Fitting a nanobody to a helix and strand on a nucleotidyltransferase domain

This site asks a binder to cover greasy side chains while accommodating the amides and charges interspersed among them. It consists mainly of a helix near the target's N-terminus and a strand near its C-terminus, and any polar group buried there gives up water and needs a partner in return. The target is a polymerase beta nucleotidyltransferase domain-containing protein from the Microgenomates group, and the binder is a nanobody (VHH). All structures and outcomes here are computed predictions, untested by experiment.

Target sequence: MTTIVQNIIPVLEKYGVKKASLFGSYARGTQDQQSDVDILIDPPAGMGIKIVHLQRDLEATLQKKVDVVSYNGISRYMKNNIMSNQVSIL

Starting nanobody: QVQLQESGGGLVMTGGSLRLSCAVSGRTSSSFVAAWFRQAPGKEREFVSGMQWSNGNAYSADSVKDRFTISRDKTKNTVYLQMNSLKPEDTAVYYCAAYNINYDSSRGIVQVRKYWGQGTQVTVSS

In silico complex, binder last:
Amino acid sequence: MTTIVQNIIPVLEKYGVKKASLFGSYARGTQDQQSDVDILIDPPAGMGIKIVHLQRDLEATLQKKVDVVSYNGISRYMKNNIMSNQVSIL
Amino acid sequence: QVQLQESGGGLVMTGGSLRLSCAVSGRTSSSFVAAWFRQAPGKEREFVSGMQWSNGNAYSADSVKDRFTISRDKTKNTVYLQMNSLKPEDTAVYYCAAYNINYDSSRGIVQVRKYWGQGTQVTVSS
């Protein structure tokens, strides 16, 4: 858990992300070796396509599948689930 | 508690170099990240470079990645920022930051605490 977070933080900061959380299995503590790393971000202004680059860099750093979700891009239904089961990391 | 004290700032000519130091004291976890930020007048504080303490893996903002290098000395508990080929745009107050990352296995949660130094002024003149 802490190794994952210490790897994530510098990459998020490089892309100007100031607020981020884990959600999904890593937030619930139910992750296994095959679990995706699910990260919610508040994207900086002008991020646009750079979110794809961020996800790629995170996958390379973690050697795991990473799903990066923007707070602005989640559906109303998914927002309720994510907001109730997230762990702030940034 | 983690305490951070920056030093090494000053006035330098365009094209010059400076090395900033950040003395780290207090209780740190094994999951520790060090970073440098800067804030120019009228601008928001921005990330410069960051590093995992244990292995030295580093990440830098694109604007400085070929000119600035973050490093550390574990025996002195000190983080450095080597700044080369300085430009007037690099003028700012530079802040050391630290992320102490703890896992509470009894509760199954991660706790991240962020600490800031007081800042050191870097001024690059033309």

Residues are numbered sequentially along each chain, without an antibody numbering scheme. Each round makes one change to the working design, the best binder so far, and is judged against it.

1. Per the model, asparagine in place of the binder's Tyr103, in CDR3, probably leaves affinity about the same. The tyrosine rests against the target's Met1, while the smaller amide only grazes Met1 and Thr2. Giving up the ring costs little, which suggests a peripheral contact. The working design keeps its tyrosine.

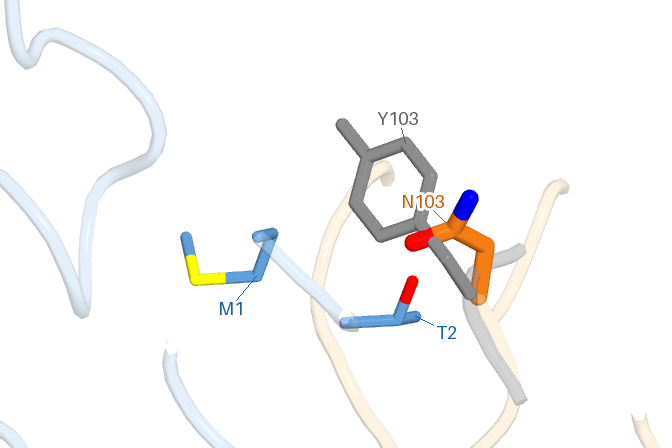
Asparagine (orange) in place of the binder's Tyr103 (gray), with the target's Met1 and Thr2 in blue. Dashes in these pictures mark polar contacts in a single prediction; the description keeps to bonds found in a majority of the models.

2. Next comes phenylalanine in place of the binder's Tyr103, and predicted binding holds. The ring still lies against the target's Met1, so the missing hydroxyl appears to matter little. With nothing gained, the change is set aside.

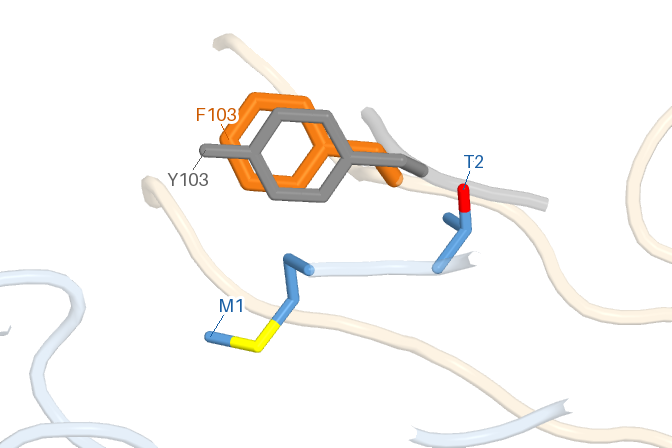
Phenylalanine in place of the binder's Tyr103, beside the target's Met1 and Thr2.

3. What phenylalanine in place of the binder's Tyr99, also in CDR3, does to predicted binding is reduce it. The tyrosine lies against the target's Ile9 and Glu13 and hydrogen-bonds to the glutamate. Phenylalanine has no hydroxyl to offer that carboxylate, a likely reason for the loss, though the variant cannot be placed reliably enough to read its contacts. Tyr99 stays.

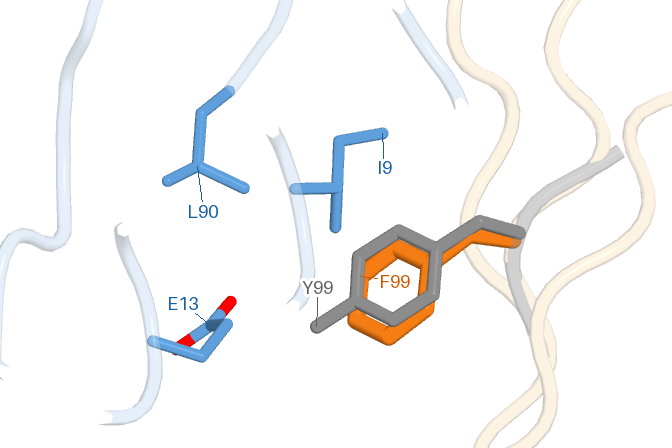
Phenylalanine in place of the binder's Tyr99, overlaid on the earlier design's pose, with the target's Ile9, Glu13 and Leu90.

4. Lysine in place of the binder's Tyr103 probably does not alter affinity, according to the model. Contact with the target's Met1 gives way to a faint brush with Thr2. The position thus seems indifferent among a ring, an amide and a positive charge, and the working design is unchanged.

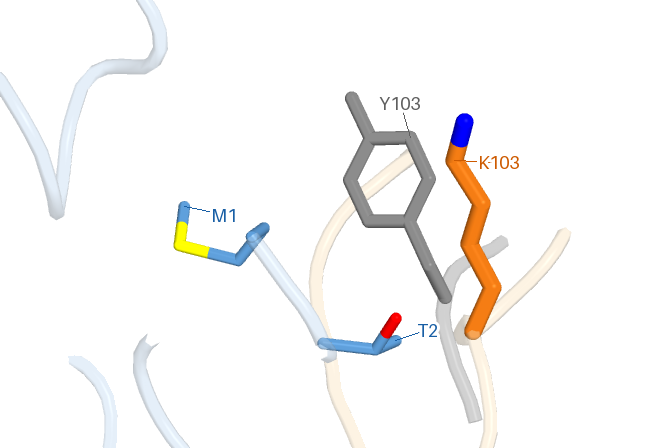
Lysine in place of the binder's Tyr103, near the target's Met1 and Thr2.

5. With proline in place of the binder's Phe32, in CDR1, predicted binding improves. The phenylalanine hardly reaches the target's Gln6, whereas proline sits against it. The binder's Gln52 trades its packing with Gln6 for a hydrogen bond to that residue's backbone, and the binder's Ser31 loses its hydrogen bond to the target's Thr2. Proline restricts the backbone and may hold the loop in a shape that suits the helix. Pro32 joins the working design.

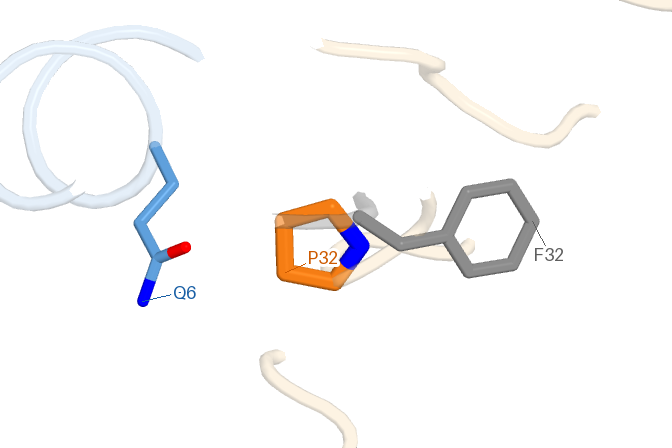
Proline in place of the binder's Phe32, next to the target's Gln6.

6. The effect of threonine in place of the binder's Ile101, in CDR3, is to reduce predicted binding sharply. Isoleucine nestles among the target's Thr2, Val5, Gln6 and Ile9, and the variant finds no dependable binding position. Threonine is also branched, but it is shorter and polar, so it probably covers this largely nonpolar patch poorly. Ile101 is retained.

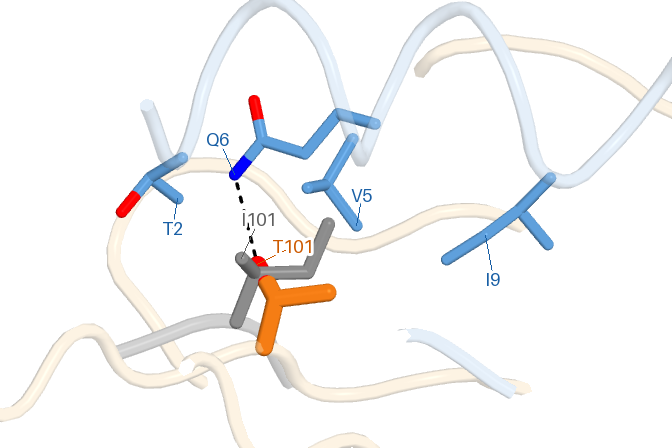
Threonine in place of the binder's Ile101, with the target's Thr2, Val5, Gln6 and Ile9.

7. Per the model, serine in place of the binder's Arg107, in CDR3, probably boosts affinity. Neither side chain keeps up any contact with the target, although the binder's Gln52 gains a further hydrogen bond to the target's Gln6. The contacts do not really explain the gain, which may be an indirect effect of loop shape or charge. Ser107 is carried forward.

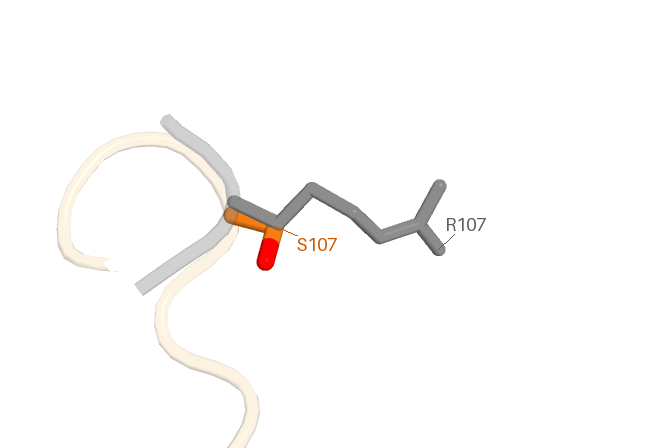
Serine in place of the binder's Arg107, with no target residue close enough to be drawn.

8. The change here is serine in place of the binder's Tyr99, and predicted binding worsens greatly. The model no longer settles on an arrangement for the complex. Serine has a hydroxyl but presumably cannot carry it out to the target's Glu13, and it has no ring to cover Ile9. The change is dropped.

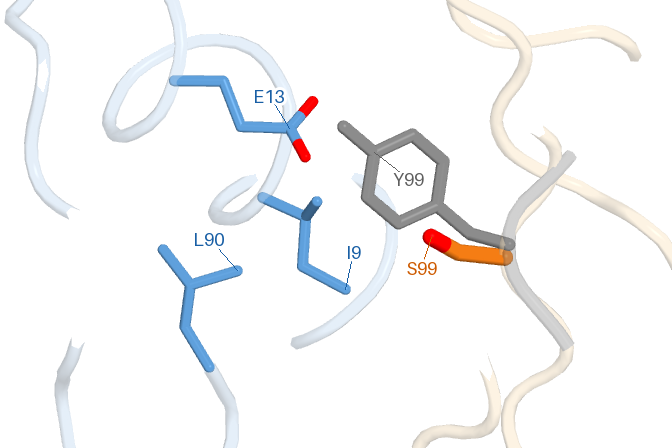
Serine in place of the binder's Tyr99, with the target's Ile9, Glu13 and Leu90.

9. Phenylalanine in place of the binder's Tyr99, now alongside Pro32 and Ser107, reduces predicted binding by a wide margin. As in round 3, the variant's placement is uncertain. The gains elsewhere apparently cannot make up for the hydrogen bond to the target's Glu13, and the tyrosine remains.

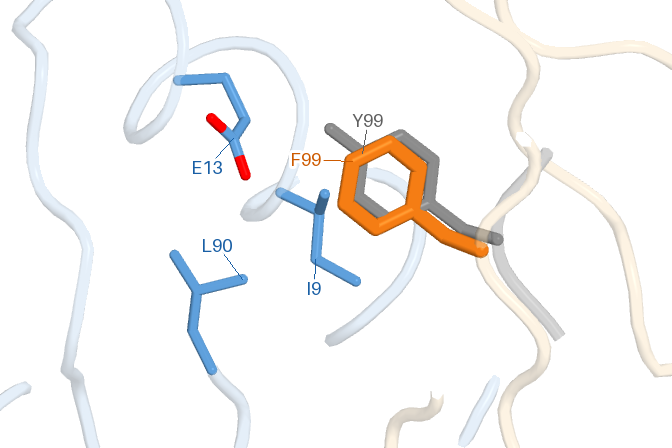
Phenylalanine in place of the binder's Tyr99, with the target's Ile9, Glu13 and Leu90.

10. By the model's estimate, tyrosine in place of the binder's Lys114, in CDR3, probably lowers affinity a great deal. Lysine forms a salt bridge with the target's Glu13, and the variant yields no trustworthy complex. A neutral ring cannot balance the carboxylate's charge, and its bulk may also fit badly. Lys114 is kept.

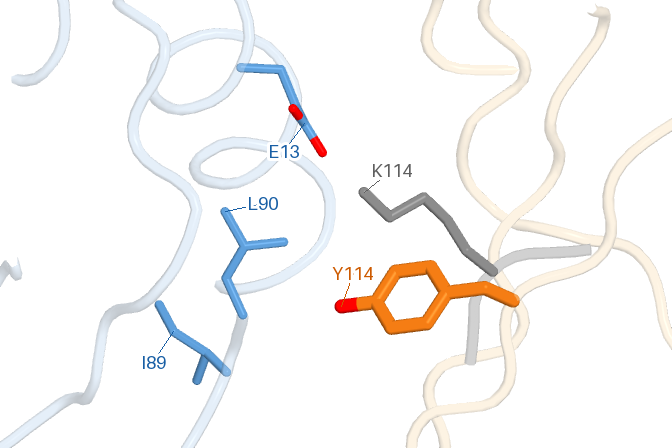
Tyrosine in place of the binder's Lys114, overlaid on the earlier design's pose, with the target's Glu13, Ile89 and Leu90.

11. For arginine in place of the binder's Tyr99, predicted binding worsens steeply. Arginine could in principle pair with the target's Glu13, but no reliable binding geometry emerges. A flexible, charged chain is probably a poor substitute for a ring over the target's Ile9, especially with the binder's Lys114 already serving the glutamate. The working design stands.

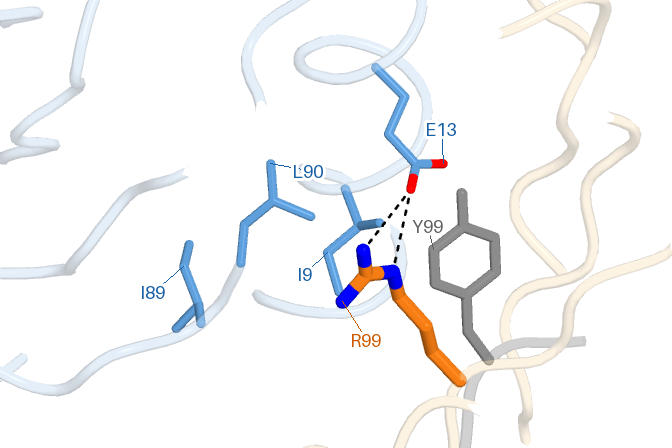
Arginine in place of the binder's Tyr99, with the target's Ile9, Glu13, Ile89 and Leu90.

12. What isoleucine in place of the binder's Gln52, in CDR2, does to predicted binding is improve it greatly. Glutamine touches the target's Gln6 and hydrogen-bonds to its backbone, its side chain and Asn7. Isoleucine gives up those bonds and fits against Gln6, Asn7 and Pro10, while the binder's Phe37 loses contact with the target's Glu13. Exposed hydrogen bonds compete with water, so a snug nonpolar fit may be worth more here, even against polar residues. Ile52 enters the working design.

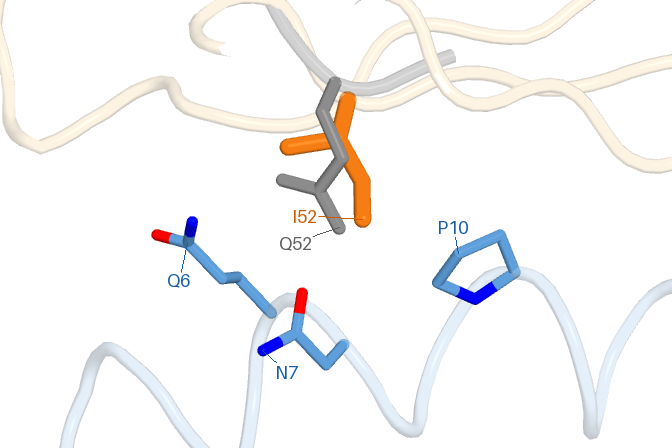
Isoleucine in place of the binder's Gln52, with the target's Gln6, Asn7 and Pro10.

13. Per the model, phenylalanine in place of the binder's Val112, in CDR3, probably lowers affinity substantially. Valine bridges the target's helix and strand at Ile9 and Ile89. The ring keeps Ile9 but meets Leu90 instead of Ile89, and the binder's Ile101 loses the target's Thr2. The larger side chain seems to disturb the loop's seating, so Val112 stays.

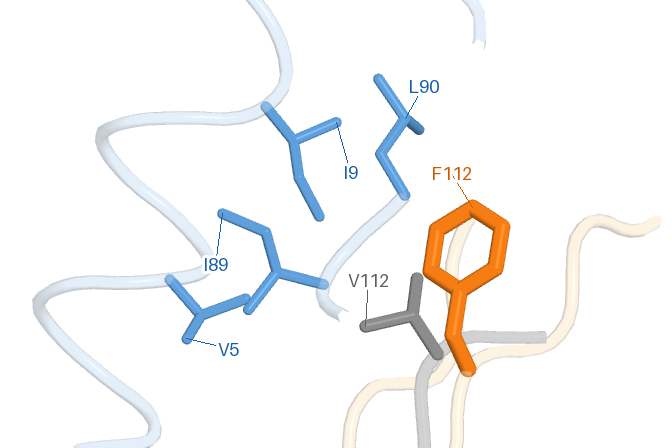
Phenylalanine in place of the binder's Val112, with the target's Val5, Ile9, Ile89 and Leu90.

14. This round takes aspartate in place of the binder's Tyr59, in CDR2, and predicted binding worsens markedly. Tyrosine covers the target's Pro10 and Val11; aspartate touches Pro10 and Lys14 but forms no salt bridge. The binder's Phe37 regains the target's Glu13, while its Ile52 and Val110 lose Pro10 and Val5, respectively. A small charged group is probably ill suited to this nonpolar spot, and Tyr59 is retained.

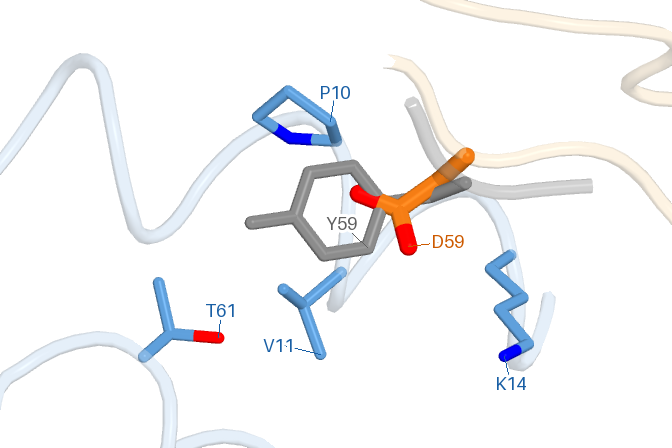
Aspartate in place of the binder's Tyr59, with the target's Pro10, Val11, Lys14 and Thr61.

15. Asparagine in place of the binder's Tyr99 cuts predicted binding heavily. It still touches the target's Ile9 but neither contacts nor hydrogen-bonds to Glu13, presumably for lack of reach. Although the binder's Phe37 picks up Glu13, its Val33, Val110 and Val112 lose the target's Pro10, Val5 and Ile9, respectively. The change is discarded.

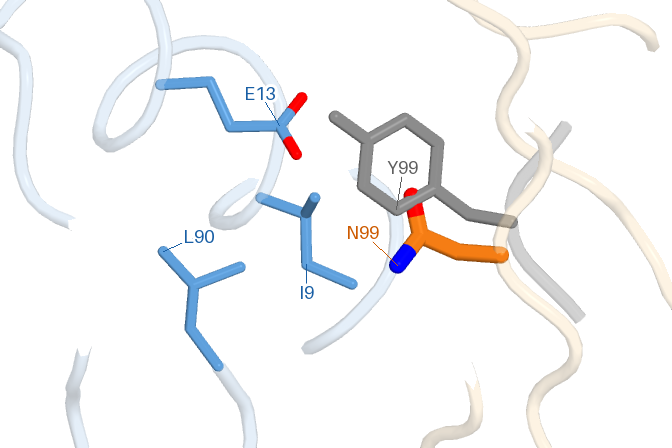
Asparagine in place of the binder's Tyr99, with the target's Ile9, Glu13 and Leu90.

16. The model indicates that histidine in place of the binder's Tyr99 probably lowers affinity considerably. Histidine keeps both the contact with the target's Ile9 and the hydrogen bond to Glu13, but no longer lies against the glutamate, which the binder's Phe37 now touches. These modest differences only partly explain so large a loss, and suggest that the hydrogen bond is insufficient without tyrosine's size and geometry. Tyr99 stays.

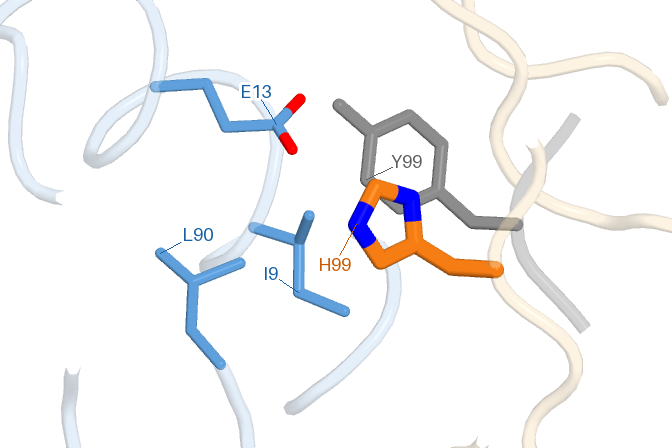
Histidine in place of the binder's Tyr99, with the target's Ile9, Glu13 and Leu90.

The best design overall is the one from round 12, carrying Pro32, Ser107 and Ile52. It is predicted to bind far better than the starting nanobody, and its interface is modelled with confidence.

Final nanobody: QVQLQESGGGLVMTGGSLRLSCAVSGRTSSSPVAAWFRQAPGKEREFVSGMIWSNGNAYSADSVKDRFTISRDKTKNTVYLQMNSLKPEDTAVYYCAAYNINYDSSSGIVQVRKYWGQGTQVTVSS

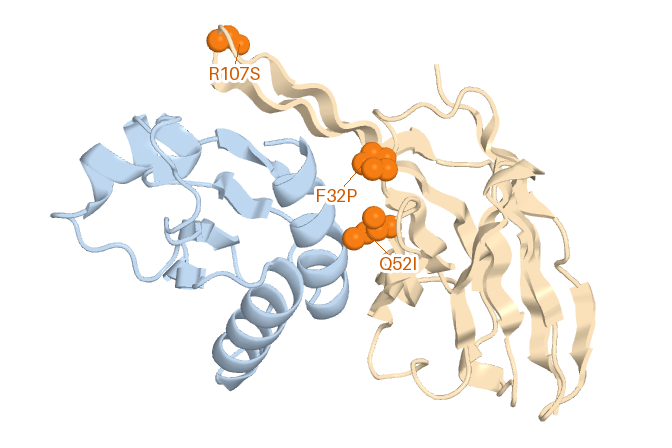
The whole final complex, with the target in pale blue, the binder in pale orange and the side chains that differ from the start as orange spheres.

For this target, the predictions favor close nonpolar coverage of the helix, together with well-placed partners for its Glu13. The binder's position 99 wants tyrosine, which combines a ring over the target's Ile9 with a hydrogen bond to Glu13, and position 114 does well with a lysine that pairs with the same glutamate. Branched aliphatic side chains suit binder positions 101 and 52, with isoleucines covering the helix from the target's Thr2 to Pro10. A compact valine at binder position 112 spans helix and strand, and a tyrosine at 59 shelters the target's Pro10 and Val11.

Proline at binder position 32 and serine at 107 are also favored, the latter for unclear reasons, while position 103 tolerates varied chemistry. The binder's Phe47, against the target's Glu13 and Lys14, and its Glu44, paired with Lys18, persist in the interface but are untested. The predictions argue against replacing the binder's Tyr99, trading Lys114 for a neutral ring, putting small polar or charged groups at 101 or 59, and adding bulk at 112.